# Mutating a minibinder against a sarcosine oxidase gamma subunit

The starting design is a 66-residue minibinder that lays an N-terminal loop and two helices against its target, an alphaproteobacterial protein of the sarcosine oxidase gamma subunit family.

Target sequence: MADRSGFWTTPPEALAGEGIVVRLLPPVPQIMVSGDLDGFAAAHGLPPPLGLLAATAGPRYALRLARNRMLAVGIGLDPAAGGWVDGAALTPMTGALAVIGITGENAMALVARATAIDPRRPSASAALMFAGATAALCRHDGGLRLHLDRGLVPWLMSWCAATDLFRAPGN

Starting design: NNSGFFLSAAAQARPMALDVIRMAREAKSEERLKAVMRLGGDFIETHPKYEKLADILDKIYEEKFG

A model of the two together, with the target as the first chain:
């Protein structure tokens, strides 16, 4: 039987490692949009939805998740107000999706451990599997932002802590 | 469902368990493999139906360092 003694620490809301910080951001307004994405973006003054690791700054942006689905960020919707509006289905996601900031010179080294993506190949979708979880990933203000289910934040922190970026490797 | 793109923790449990196994197989040192096995234990605490993951990780440990 493998030794499991001493493991049961819960990661904090931030984890610092070798040239890297992983941090849970305060809640961010978010709307899931399916359908006429261009119409929604035009109506709300949003830039075109970002692909994988596309760069943005500031509080308002959108992440393309599929051909007809995006996550609008920095715009909130009353939780009771979801529904079909002008060719798009809108679901409030504020509080359901956490946003994780990943900063430091080794931020992309974490991405290489957590994903199978090639960061030099463009993708129209920001969606990926990150540490086994469905997520969306972009560049933001010189770092990265990872959007994922709020309930997976403890897992993500524990997963990060198990990599050699946050633990001394055995060689 | 418009919100269904981001799966719940329960719905993603199988891909998460598979990723723990991958990390264990890729581990190059006993210390890293033990860290992955602790991650696996934490996973089982919140997903008890995946208790067989512990047996898989024990087998990987024996193959590499037993």

All structures and effects on binding described here come from computation, and none has been measured.

The binder's loop lies along the target's strands. Its N2 hydrogen-bonds to target S34, T91 and nearby backbone, while its F5 and F6 cover a largely hydrophobic patch that includes target M32, L65 and L97.

The binder's helices gather around target W155 and W159. From the first helix, M16 and V20 rest against W155, D19 hydrogen-bonds to W159, and R22 reaches the backbone of target R113. From the second, L39 lies against both tryptophans and F43 meets W155.

Each candidate is made from, and compared with, the best design so far, called the template.

## M16L+D19E

This pair scores far above the starting design, and both mutations enter the template. Binder M16 touches target G132, L152 and W155, and the leucine that replaces it keeps G132 and W155. At binder position 19, glutamate retains the hydrogen bond to target W159 and the contact with A131, and now also lies against G132, W155 and W159. In the loop, binder L7 gains a backbone hydrogen bond to target T134.

Glutamate's extra methylene plausibly lets it cover the tryptophans while still accepting a bond from an indole NH. Because the mutations arrive together, neither can take the credit alone.

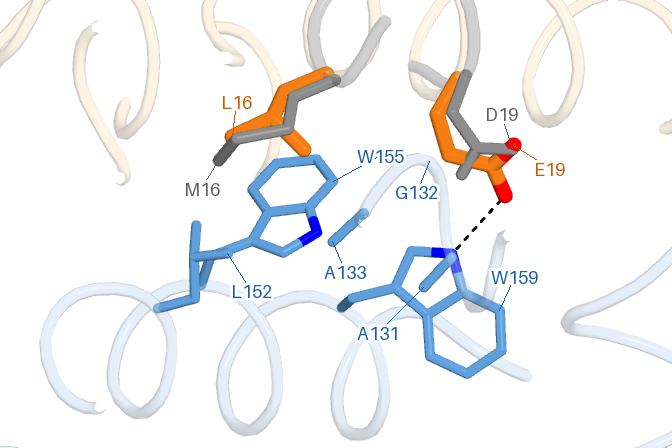
M16L+D19E, with old side chains in gray, new ones in orange, and target residues including G132, W155 and W159 in blue. Each close-up shows one of several predicted models, with close polar atoms joined by dashes; the text goes by what most predictions agree on, which may be fewer bonds.

## L39A

Predicted binding is much weaker with L39A. In the template, this second-helix leucine sits against W155, S158, W159 and A162 on a target helix. With alanine, the calculation cannot place the binder reliably, so there are no new contacts to inspect. A methyl group is probably too small to fill the space between the helices.

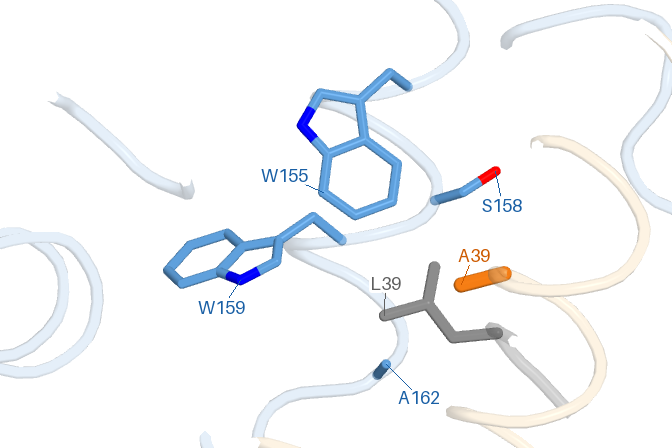
L39A beside target W155, S158, W159 and A162.

## N2F

N2F scores about level with the template, which stays unchanged. The binder's asparagine hydrogen-bonds to target S34 and T91 and to the backbone of M32, S34 and A89. Phenylalanine cannot make those side-chain bonds and only grazes target S34 and R69. The contacts do not explain why this costs so little, a reminder that a tidy polar network need not be essential.

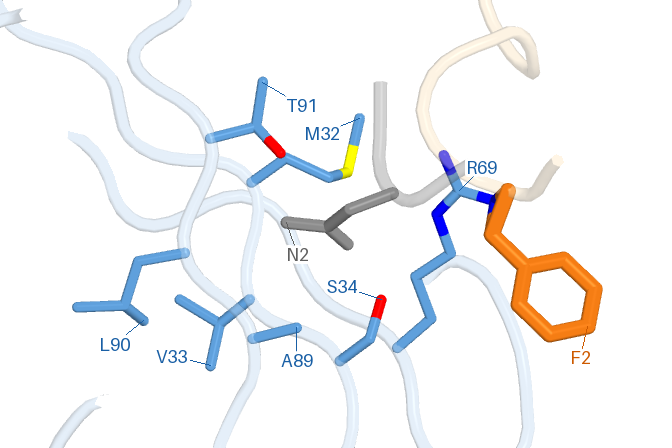
N2F with target M32, S34, R69, A89 and T91.

## S8A

S8A is predicted to be harmless, but brings no gain and is not kept. Serine and alanine at this binder loop position both make only glancing contact with target D149, which suggests that the hydroxyl does little for the interface.

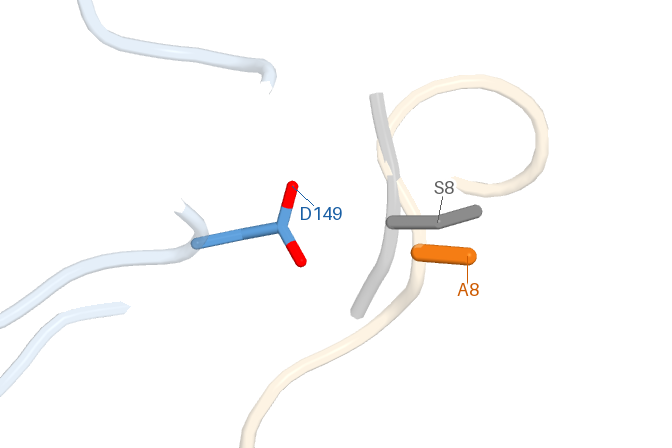
S8A next to target D149.

## E31M

The calculation is indifferent to E31M, so the template stands. Binder E31, on the second helix, has no consistent partner, and methionine merely brushes target A168 and P169. A hydrophobic side chain generally helps when it becomes buried, and this position seems to offer little cover.

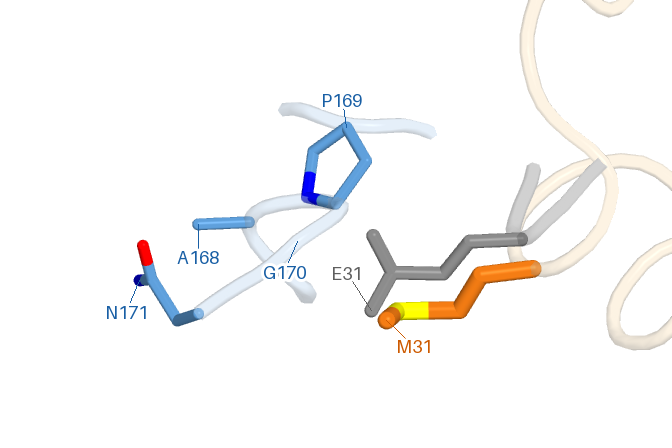
E31M near target A168, P169, G170 and N171.

## F5M

With F5M, predicted binding is essentially unchanged, and the mutation is left behind. Methionine occupies the same patch as the binder's loop phenylalanine, against target L65 and A127, and its backbone forms a hydrogen bond to target T134. That threonine also gains contact with binder Q12 while losing its packing with binder L7. A flexible nonpolar chain apparently serves as well as a ring here.

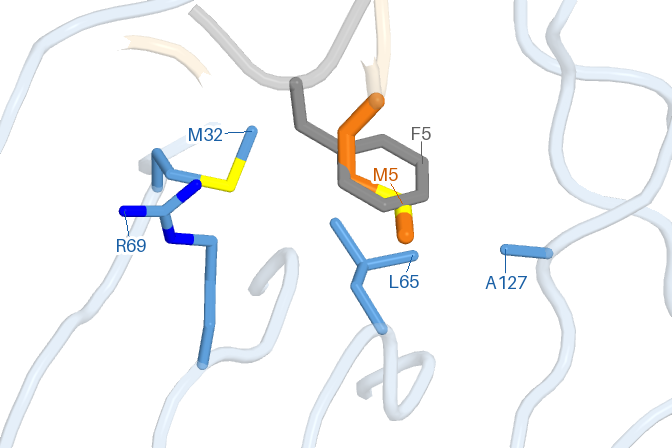
F5M among target M32, L65, R69 and A127.

## L16V+A35S

L16V+A35S is strongly disfavored by the calculation. In the template, binder L16 nestles against target G132 and W155, while binder A35, on the second helix, just reaches target A162. The candidate has no dependable bound arrangement. Either the shorter side chain at 16 or the new hydroxyl at 35 could be responsible, and this pair alone cannot distinguish them.

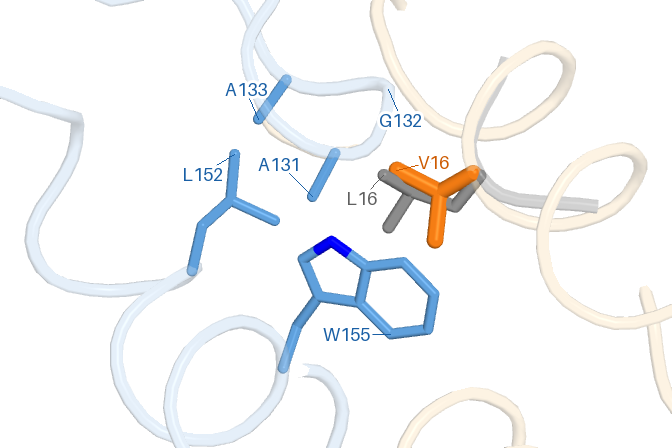
L16V with target A131, G132, A133, L152 and W155.

## L16F+V36Q

This candidate scores far below the template. It puts a bulky ring where binder L16 meets target G132 and W155, and a polar amide in place of binder V36, which lightly touches target A162. Again the binder's placement is too uncertain to read. Phenylalanine may crowd the site, or glutamine may disturb the packing of the binder's own helices, but the two effects are not separated.

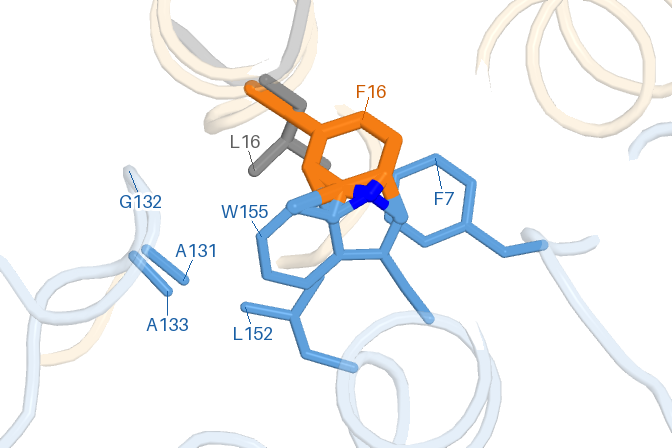
L16F with target F7, G132, L152 and W155.

## L16V

L16V alone is expected to give a much weaker binder. Leucine's fit against target G132 and W155 gives way to a complex that cannot be modelled with confidence. Valine is therefore enough to produce a loss like that of L16V+A35S, although the effect of A35S remains unknown.

Methionine and leucine both reach the target from this position, and both suit a helix. Valine is shorter and branches next to the backbone, so it may lack the reach and also destabilize the first helix.

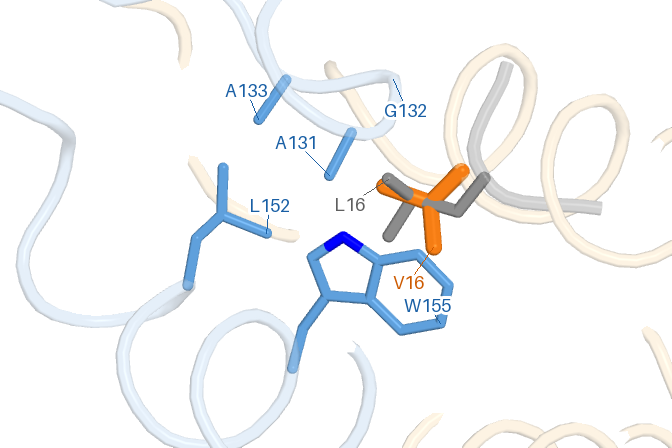
L16V facing target G132, W155 and their neighbors.

## L7H

L7H is predicted to be neutral and is not adopted. Binder L7 leans on target T134 and makes a backbone hydrogen bond to it, whereas histidine keeps only a faint contact. This attachment, which appeared with M16L+D19E, thus seems dispensable.

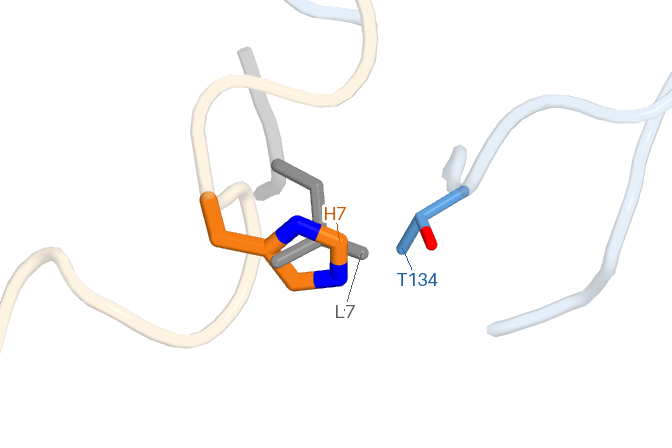
L7H beside target T134.

## F5K+Q12L

The calculation neither favors nor disfavors F5K+Q12L, and the template is retained. Binder F5 rests on target L65 and A127, while lysine only skims target R69. Binder Q12, on the first helix, touches target A133 and bonds to the backbone of T134, while leucine finds no lasting partner. Binder N2 also loses its bonds to target M32 and S34.

These losses do not account for the level result. One possibility is that the contacts around the target's tryptophans bear most of the load.

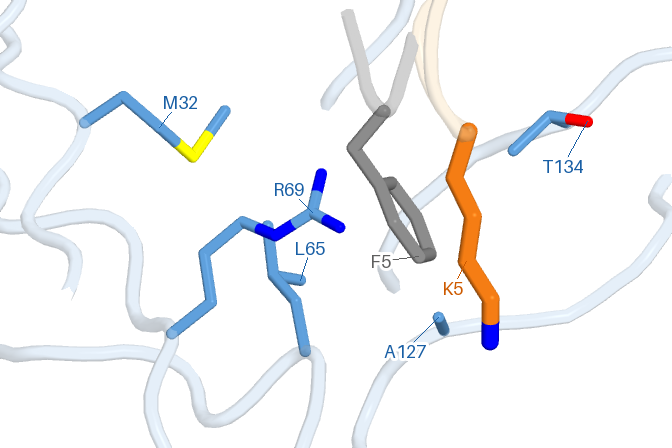
F5K with target M32, L65, R69, A127 and T134.

## L39F

L39F is predicted to be harmful. The ring meets the same target residues as the binder's leucine, namely W155, S158, W159 and A162, while the distant binder N2 loses its packing against target T91. Since the local partners are unchanged, shape is the likely issue: a broad, rigid ring may sit less comfortably against this target helix. Taken with L39A, the result suggests a site that is selective about size in both directions.

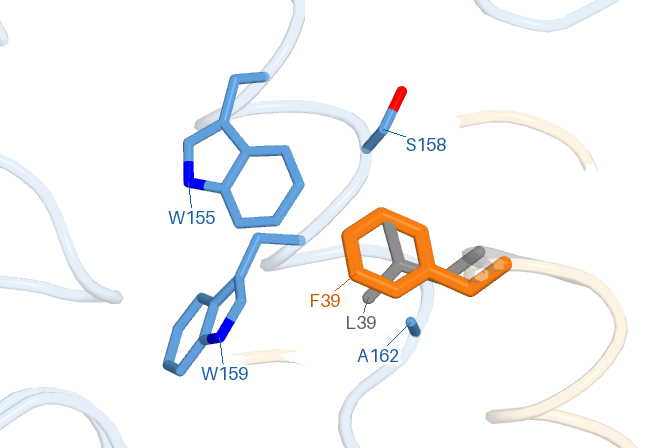
L39F against target W155, S158, W159 and A162.

## E19A

E19A scores below the template. Trimming the binder's glutamate removes its hydrogen bond to target W159 and its packing across A131, G132, W155 and W159, and alanine makes no stable contact in return. The binder shifts, losing the bond from its R22 to target R113 and gaining one from its D42 to target S158. The new contacts evidently do not compensate, which supports a contribution from E19 in its own right.

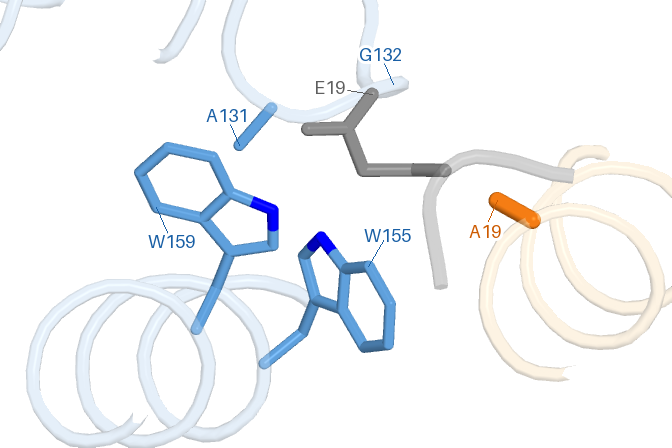
E19A with target A131, G132, W155 and W159.

## R32S

Predicted binding is stronger with R32S, and this candidate becomes the template. The arginine on the binder's second helix hydrogen-bonds to the backbone of target A162 and T163 and lies along T163 and D164. Serine exchanges these contacts for a hydrogen bond to target R167.

A small, neutral hydroxyl can accept a bond from that arginine without bringing another positive charge near it. Serine also has less flexibility to lose on binding, and either effect could underlie the gain.

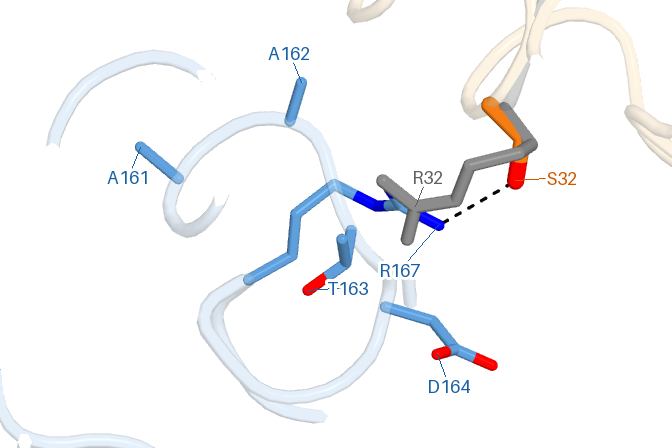
R32S near target A162, T163, D164 and R167.

## F6G+E19D

F6G+E19D is predicted to be very harmful. Binder F6 fills a hydrophobic hollow lined by target residues including M32, L65, L97 and L148, whereas glycine has only marginal contact with target T134 and D149. Aspartate at binder position 19 loses the bond to target W159 and scarcely reaches G132. The binder moves, with its F5 taking up contact with target M32 and L97.

Emptying the hollow and shortening the acid are both plausible causes. Aspartate does bond to W159 in the starting design, so its failure here may partly reflect the shift.

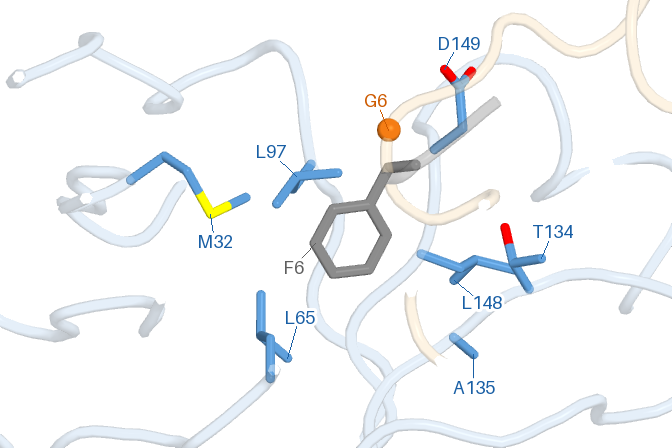
F6G with target M32, L65, L97, T134, L148 and D149.

## R22Y

The calculation strongly disfavors R22Y. Binder R22 extends from the first helix to hydrogen-bond with the backbone of target R113, and tyrosine makes no persistent contact at all. Although both residues in the original pair are arginines, the bond is to the backbone, where a carbonyl oxygen suits a guanidinium donor. The stiffer tyrosine probably cannot reproduce that geometry.

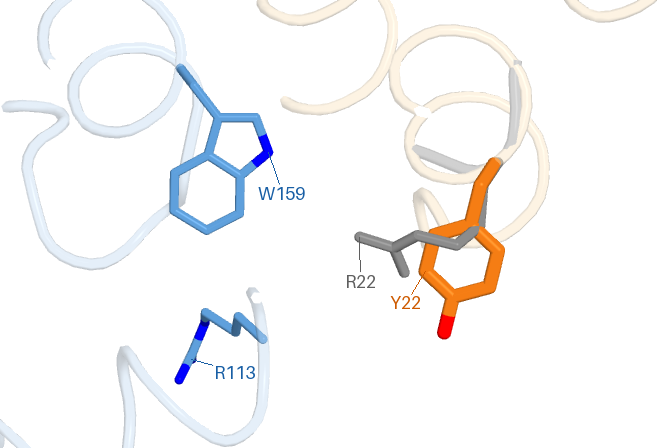
R22Y beside target R113 and W159.

## P15Q

P15Q is favored by the calculation and joins the template. Proline and glutamine both touch target M129 and G132 only lightly, so local contacts do not explain the improvement. The differences appear in the binder's loop: N1 gains a backbone hydrogen bond to target R69, N2 bonds to the backbone of target S34, and F5 trades target A127 for M32, while F6 leaves target L65.

Proline lacks the backbone NH used in helical hydrogen bonding. Replacing it may relax the first helix and let the loop settle differently.

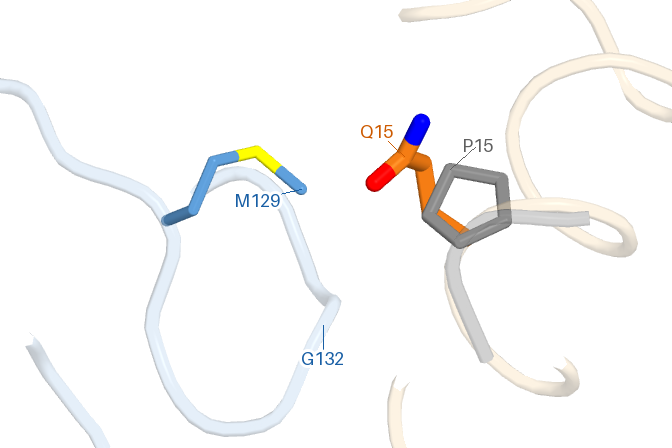
P15Q next to target M129 and G132.

## L39I

The L39I candidate is expected to be a weaker binder than the template. Isoleucine preserves the contacts of binder L39 with target W155, S158 and A162 but loses W159. The two side chains have the same atoms, so moving the branch closer to the backbone probably spoils the fit against that tryptophan.

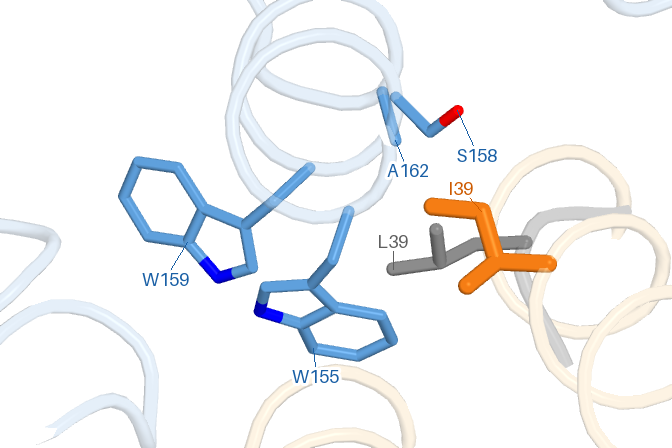
L39I with target W155, S158, W159 and A162.

## The final design: P15Q+M16L+D19E+R32S

The best design overall carries P15Q+M16L+D19E+R32S. It scores far above the starting design, and its interface is predicted with confidence.

Final design: NNSGFFLSAAAQARQLALEVIRMAREAKSEESLKAVMRLGGDFIETHPKYEKLADILDKIYEEKFG

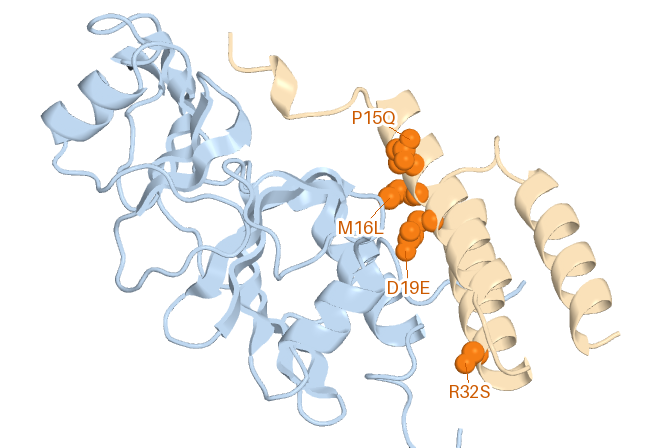
The whole final complex, with the target in pale blue, the binder in pale orange, and side chains that differ from the start as orange spheres.

## What this target wants from a binder

The predictions favor a closely shaped surface around target W155 and W159. Leucine is the preferred residue tried at binder positions 16 and 39, with V20, M23 and F43 completing the hydrophobic cover. Glutamate at binder position 19 both covers the tryptophans and hydrogen-bonds to W159.

Around this center, the calculation favors arginine at binder position 22 to reach the backbone of target R113, serine at 32 to meet target R167, and glutamine over proline at 15. Binder positions 2, 5, 7, 8, 12 and 31 tolerate the substitutions tried without benefiting from them. A large hydrophobic residue at binder position 6 is prudent to keep, although its removal is tested only alongside E19D.

The changes to avoid, by these predictions, are valine at 16, alanine at 19, tyrosine at 22, and a smaller, aromatic or beta-branched side chain at 39. Near the tryptophans, even a conservative swap between hydrophobic residues can weaken predicted binding.